Researcher: The target is a Nudix hydrolase domain-containing protein from Bacteroidota: MKKIIKAGGGLVRNGEGELLLIFRRGKWDLPKGKLDEGETIEACALREVEEETGVKHLALGELISVTWHEYFDKWVGEDVIKETHWFKMDVAGVPALVPQTEEDITAIEWTKKSDLPKRMEQSYITIIDVLEESGWLPMDNLG

The starting design is an antibody Fv: VH: QVQLVQSGAEVKKPGSSVKVSCKASGGISDWTPSHWVRQAPGQGLEWIGRIKPANGKTNYNQKFKGRATITADKSTSTAYMELSSLRSEDTAVYYCARSGPLALRQLGYWGQGTLVTVSS VL: QIQLTQSPSSLSASVGDRVTITCSASSSVLAMYWYQQKPGKAPKAWIYYTSNLASGVPSRFSGSGSGTDYTLTISSLQPEDFATYYCQQYRYLTYTFGGGTKVEIK

Folding the sequences together gives this model.
Amino acid sequence: MKKIIKAGGGLVRNGEGELLLIFRRGKWDLPKGKLDEGETIEACALREVEEETGVKHLALGELISVTWHEYFDKWVGEDVIKETHWFKMDVAGVPALVPQTEEDITAIEWTKKSDLPKRMEQSYITIIDVLEESGWLPMDNLG
Amino acid sequence: QVQLVQSGAEVKKPGSSVKVSCKASGGISDWTPSHWVRQAPGQGLEWIGRIKPANGKTNYNQKFKGRATITADKSTSTAYMELSSLRSEDTAVYYCARSGPLALRQLGYWGQGTLVTVSS
Amino acid sequence: QIQLTQSPSSLSASVGDRVTITCSASSSVLAMYWYQQKPGKAPKAWIYYTSNLASGVPSRFSGSGSGTDYTLTISSLQPEDFATYYCQQYRYLTYTFGGGTKVEIK
């Protein structure tokens, strides 16, 4: 049985109704990261969004979804399953973005809902799932 | 090991309703979707709908909207599917299925099936 | 709603043959999922995310494809591979199945 590592992430909406996306290793992704010892998953999600993007003063909303993804973890030294808890988050205005380059984040943007289908052409299936379940991706978005 | 155990076979008259249960065991997250799929005799698989037990959100095949109701009871790890206004065409084996953690779009675990026969 | 068309609907082949089953979607999908079903039994998950084998699936099975066209291939057919194979997709919160391909061993 592979080891499970818990993580927290956010679907962050700004005052203009735009979604926070990061670009990492050639793919568009949502901000997320591993749960620290002694931390609640809610605190983890808020902390990781701030650390990866510089966005502060996040208002935490409901837990939207939990996803699982298998990868090789260099710190554990084996293949693991990342269990990511995805929270709705809101922030006022359009905060400045500061990418955390130590995490291989090469771009961050506030993405208009209408641009999400294009961004998801270079993303992961699990991220597309989360965006569909949250209502960020339109139900009939082939057009 | 995840196991899904369904309620027993049923014989129903046209116009009535049936409610099939599916108990999950072996430790599966309530955030993985619980599905219902049917298979008429000699026919293929037809997805009815799903529920995410953790938050109660459902999605249905449009063909069954208005007739199918999917519910879940987290305390007993049991999902239910109720189909109303039964017709002879609803005679089928009804399967419950759960998505696995590595592929939420996959029906990773299946129950043994429940035969529902609709006849006058 | 996206329709899946499997081809052929049935086939007969000898042990050791290479078998290819196709699944065509009416519009582009993100990935394809495959199930094996033997008579009188529930389906089993077989291939996920187009090309990944489910646990316990023999390496003679493979999956490939993108967009609208997907395949399941058995490189050297074995007697235990007698079954019906279904493709499945998920998009727009809706799951759909192909009509199935019955594989018979000569």

How does it sit?

Modeller: However plausible they seem, these structures and binding effects are predictions, not measurements. Numbering is sequential along each chain. Binder residues carry HC or LC, for heavy or light chain, and unmarked residues are the target's.

HC S29, HC T32, HC P101 and HC L104 gather around W68 on a target strand, while HC W31 lies along L63 to V66. On a target helix, HC R50 and HC K52 form salt bridges with E133, and HC R105 forms one with D129. The light chain rests against I125, I128, E132, M139 and D140.

Researcher: What does HC P101M, in CDR-H3, do?

Modeller: It is expected to be a much stronger binder and becomes the incumbent. Methionine lies against W68, as proline did, and neighbouring HC L102 gains contact with H69. Removing proline may let the loop settle differently, but the contacts hardly explain so large a gain.

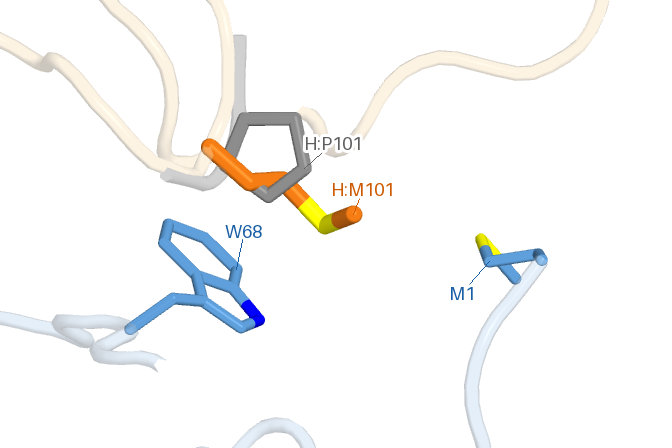
HC P101M, with the old side chain gray, the new one orange, and target M1 and W68 blue. Each close-up shows one of several predicted models, with close polar atoms joined by dashes; the text follows the consensus of the predictions, so the two can differ.

Researcher: And HC K52N, in CDR-H2?

Modeller: A much stronger binder is expected, so this change is carried forward. Lysine had a hydrogen bond to S65 and a salt bridge with E133. Asparagine hydrogen-bonds to both E133 and the I64 backbone.

The pose also shifts: HC A54 meets L63, HC N55 bonds to the L63 backbone, HC W31 trades I64 and S65 for H85, and HC L102 leaves H69. The shorter amide probably lets the loop fit closer to the target's backbone.

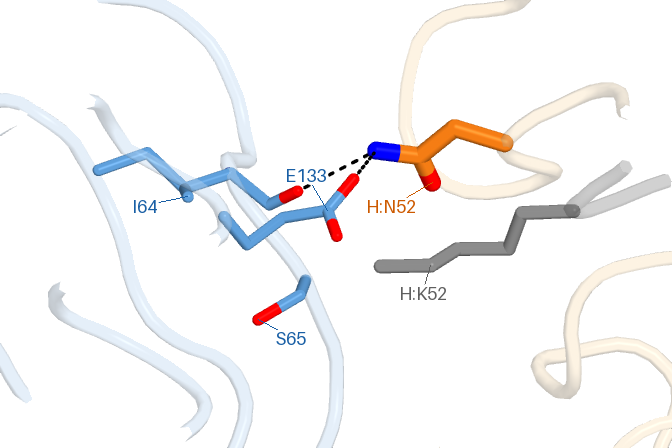
HC K52N with target I64, S65 and E133.

Researcher: What about HC K57N, in the same loop?

Modeller: Predicted binding is about the same, and the incumbent stays. Lysine's salt bridge with E62 gives way to a glancing contact, which suggests that this charge pair adds little.

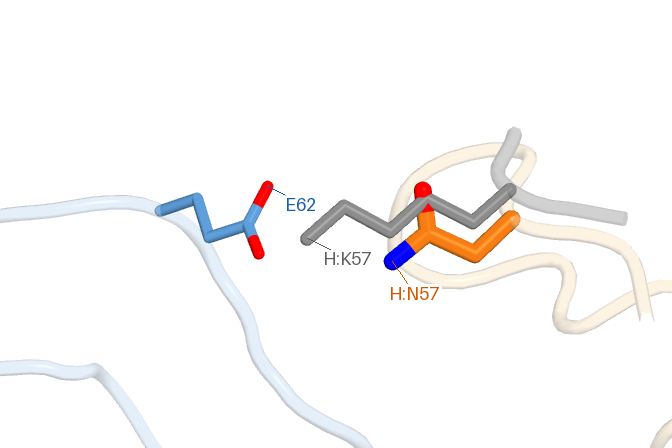
HC K57N beside target E62.

Researcher: Suppose HC K57N comes with LC S51D/Y92N?

Modeller: That is expected to be a comparable binder, and none of the changes is kept. HC N57 loses E62, while LC position 51, in CDR-L2, has no lasting contact with either side chain. In CDR-L3, LC Y92 lay against P138, D140 and N141, whereas asparagine only grazes P138, M139 and D140. The ring seems dispensable, at least in this combination.

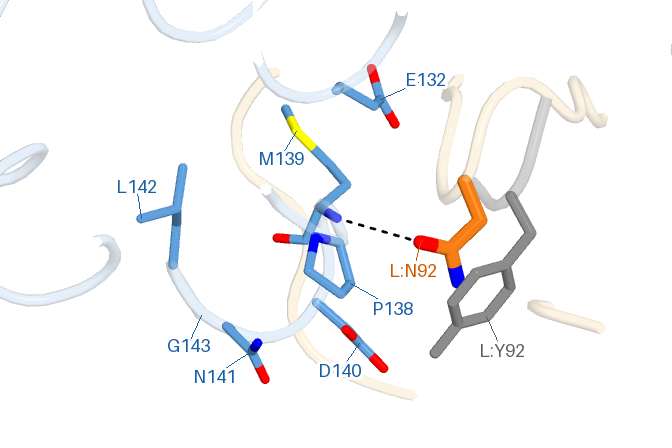
LC Y92N with target E132 and the stretch from P138 to G143.

Researcher: How does LC R91M, in CDR-L3, fare?

Modeller: Neither a stronger nor a weaker binder is expected, so the incumbent holds. Arginine leaned on P138, and methionine finds no regular partner. Elsewhere HC A54 picks up S65 and LC Y92 picks up M139. Either the lost contact is minor or these offset it.

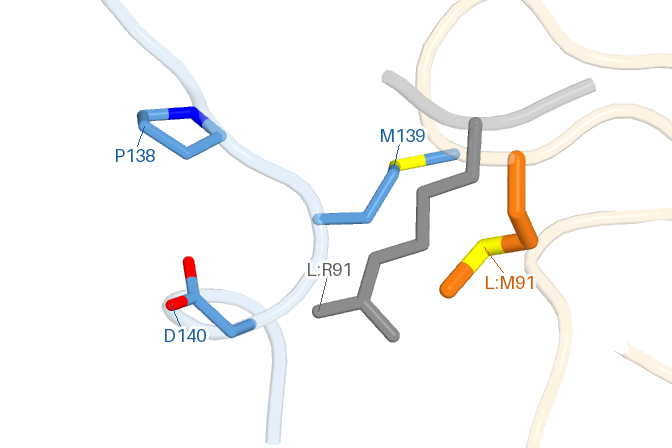
LC R91M with target P138, M139 and D140.

Researcher: What happens with HC N52D?

Modeller: This is expected to be a much weaker binder, and asparagine stays. Its hydrogen bonds to I64 and E133 disappear, as does the bond from HC N55 to L63, although HC A54 gains S65. Aspartate has nearly the same shape, but its side chain cannot donate hydrogen bonds and puts a negative charge beside E133. Repulsion and lost bonds probably both contribute.

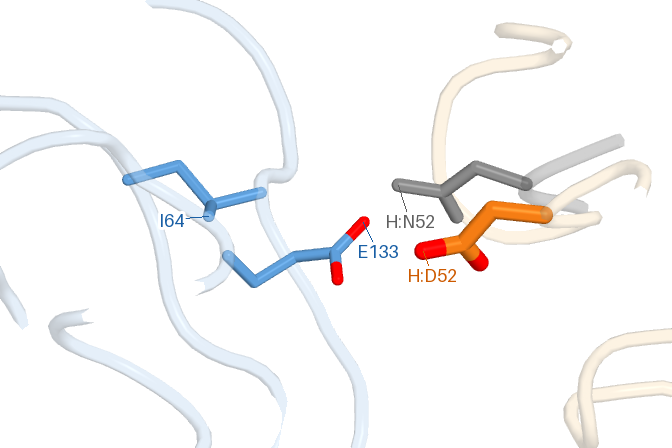
HC N52D with target I64 and E133.

Researcher: And HC R105Y, in CDR-H3?

Modeller: The prediction is a far weaker binder, so it is dropped. In the incumbent, arginine forms salt bridges with D129, E132 and E133 and bonds to the D129 backbone. Tyrosine touches and hydrogen-bonds to D129 alone. A neutral ring apparently cannot replace a positive charge against this acidic helix.

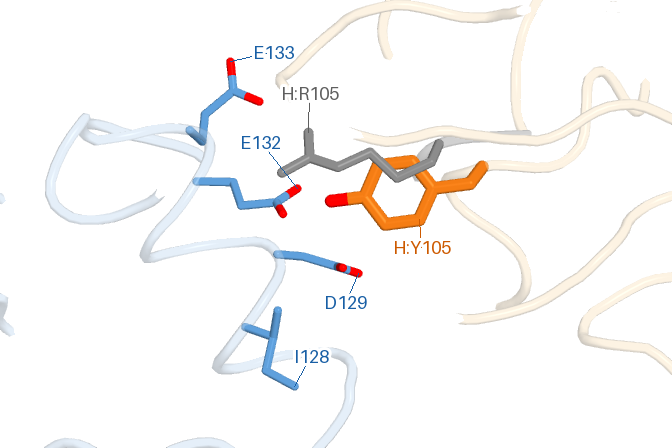
HC R105Y with target I128, D129, E132 and E133.

Researcher: What about HC R105K?

Modeller: It is expected to bind about as well as the incumbent, which keeps its arginine. Lysine preserves the D129 backbone bond, the packing against D129 and E132, and the E133 salt bridge, though not the other bridges. Positive charge seems to matter more than the exact pairing.

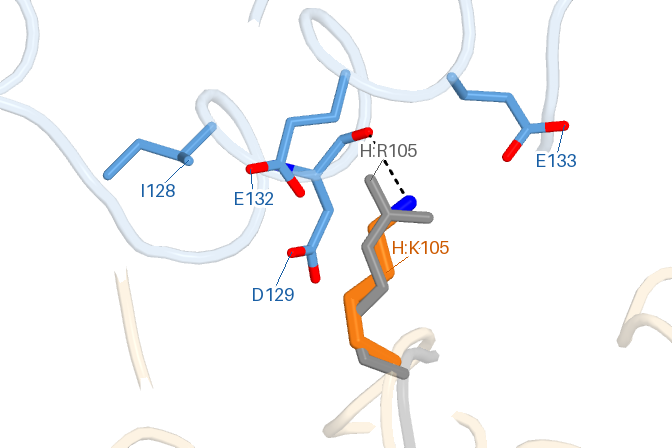
HC R105K with target I128, D129, E132 and E133.

Researcher: What does HC A54D do in CDR-H2?

Modeller: A much weaker binder is expected, and alanine remains. Its methyl group sits against L63. The variant cannot be placed reliably, so its contacts are unknown, but a larger, charged group would plausibly fit poorly against that leucine.

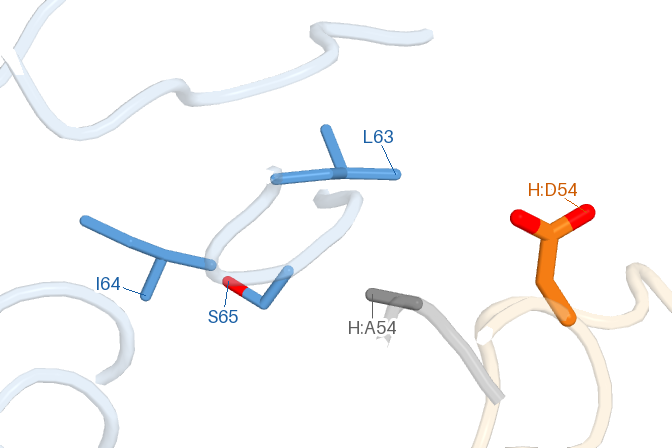
HC A54D laid onto the earlier design's pose, with target L63, I64 and S65.

Researcher: And HC N52D/R105W together with LC Y92Q?

Modeller: The combination is expected to be a far weaker binder and is set aside. No dependable pose emerges. The changes remove the amide that bonds to I64 and E133, the charge facing the acidic helix, and the ring beside P138. Earlier rounds make the heavy-chain changes likely culprits, but this round cannot divide the blame.

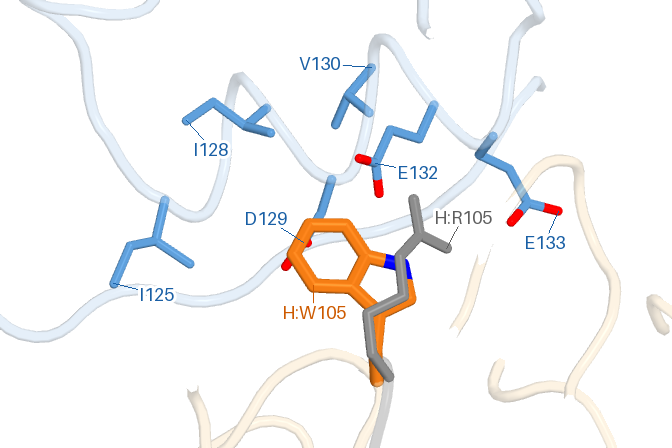
HC R105W laid onto the earlier design's pose, with target residues including D129, E132 and E133.

Researcher: How about HC M101Y?

Modeller: Expected binding is essentially unchanged, and methionine stays. Tyrosine likewise rests on W68, while HC A54 adds contact with S65. An aromatic ring offers no evident advantage here.

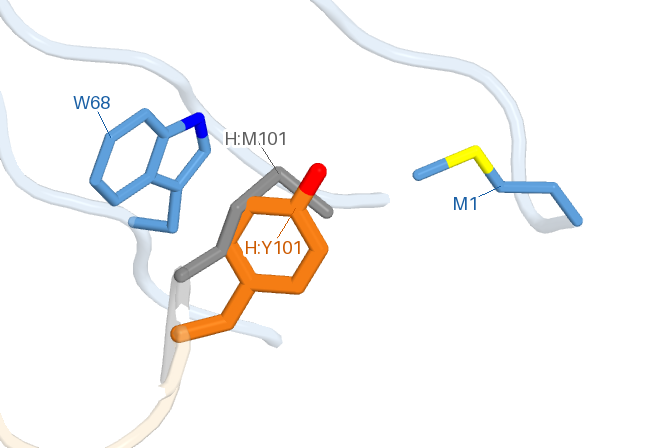
HC M101Y with target M1 and W68.

Researcher: What if HC M101P restores the starting residue?

Modeller: That is expected to be a similar binder, so the incumbent stands. Both side chains contact W68. This is surprising after the first round's large gain. HC K52N has since shifted the pose, perhaps making this position less important, but the contacts do not resolve the puzzle.

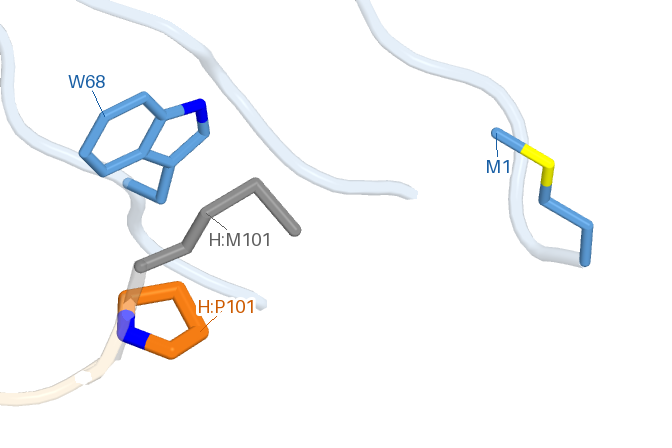
HC M101P with target M1 and W68.

Researcher: What comes of LC Y49R, in CDR-L2?

Modeller: Predicted strength stays level, and the change is not adopted. Tyrosine lay against I125 and hydrogen-bonded to D129. Arginine merely brushes I125, while LC R91 gains M139. The added positive charge forms no salt bridge, despite the acidic helix nearby.

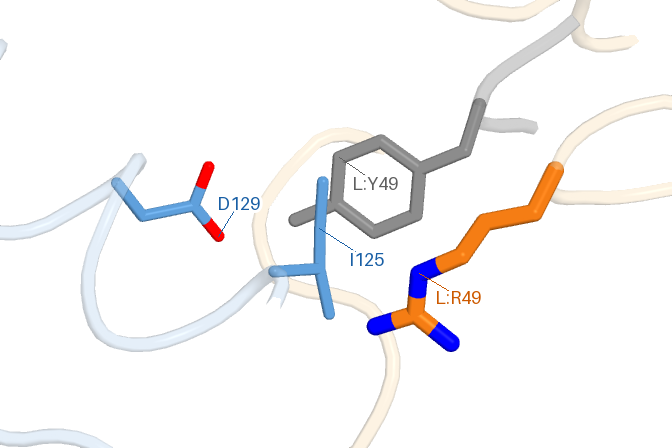
LC Y49R with target I125 and D129.

Researcher: And HC T32V with LC S51D/R91N?

Modeller: This is expected to be a stronger binder, and it becomes the incumbent. In CDR-H1, valine keeps threonine's contact with W68, swapping a hydroxyl for a methyl. LC position 51 still has no stable partner, and LC N91 gives up arginine's contact with P138.

Elsewhere HC L102 regains H69, HC R105 reaches I125, and LC Y90 hydrogen-bonds to E132. HC N55 loses its L63 backbone bond, and HC R105 loses its D129 backbone bond and E133 bridge. Valine may suit the tryptophan ring better, but no change was tested alone, so none can take the credit.

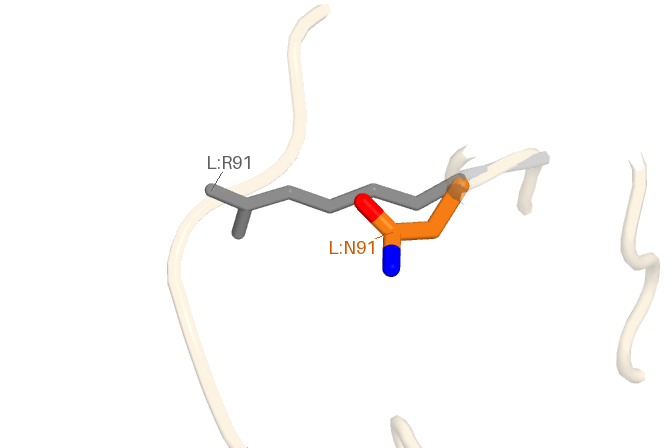
LC R91N, with the old binder laid onto the new pose and no target residue near enough to draw.

Researcher: Which design is best overall?

Modeller: The one carrying HC T32V/K52N/P101M and LC S51D/R91N, which is expected to be a much stronger binder than the start: VH: QVQLVQSGAEVKKPGSSVKVSCKASGGISDWVPSHWVRQAPGQGLEWIGRINPANGKTNYNQKFKGRATITADKSTSTAYMELSSLRSEDTAVYYCARSGMLALRQLGYWGQGTLVTVSS VL: QIQLTQSPSSLSASVGDRVTITCSASSSVLAMYWYQQKPGKAPKAWIYYTDNLASGVPSRFSGSGSGTDYTLTISSLQPEDFATYYCQQYNYLTYTFGGGTKVEIK

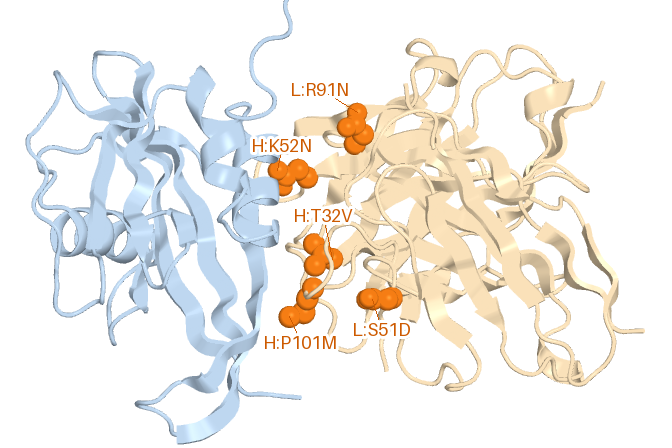
The whole final complex, with the target pale blue, the binder pale orange, and side chains that differ from the start as orange spheres.

Researcher: So what does this target want from a binder?

Modeller: The predictions favor a largely nonpolar cradle for W68, built from HC W31, HC V32, HC M101, HC L102 and HC L104. With HC N52 present, HC position 101 also tolerates tyrosine or proline.

They favor a short, neutral hydrogen-bond donor at HC position 52, linking the I64 backbone and E133, and a small nonpolar residue such as HC A54 against L63. Facing D129, E132 and E133, they favor positive charge: arginine or lysine at HC position 105, alongside HC R50, which was never varied.

HC position 57 and LC positions 49, 51, 91 and 92 appear more forgiving. The things to avoid are aspartate at HC position 52 or 54 and a neutral aromatic in place of HC R105.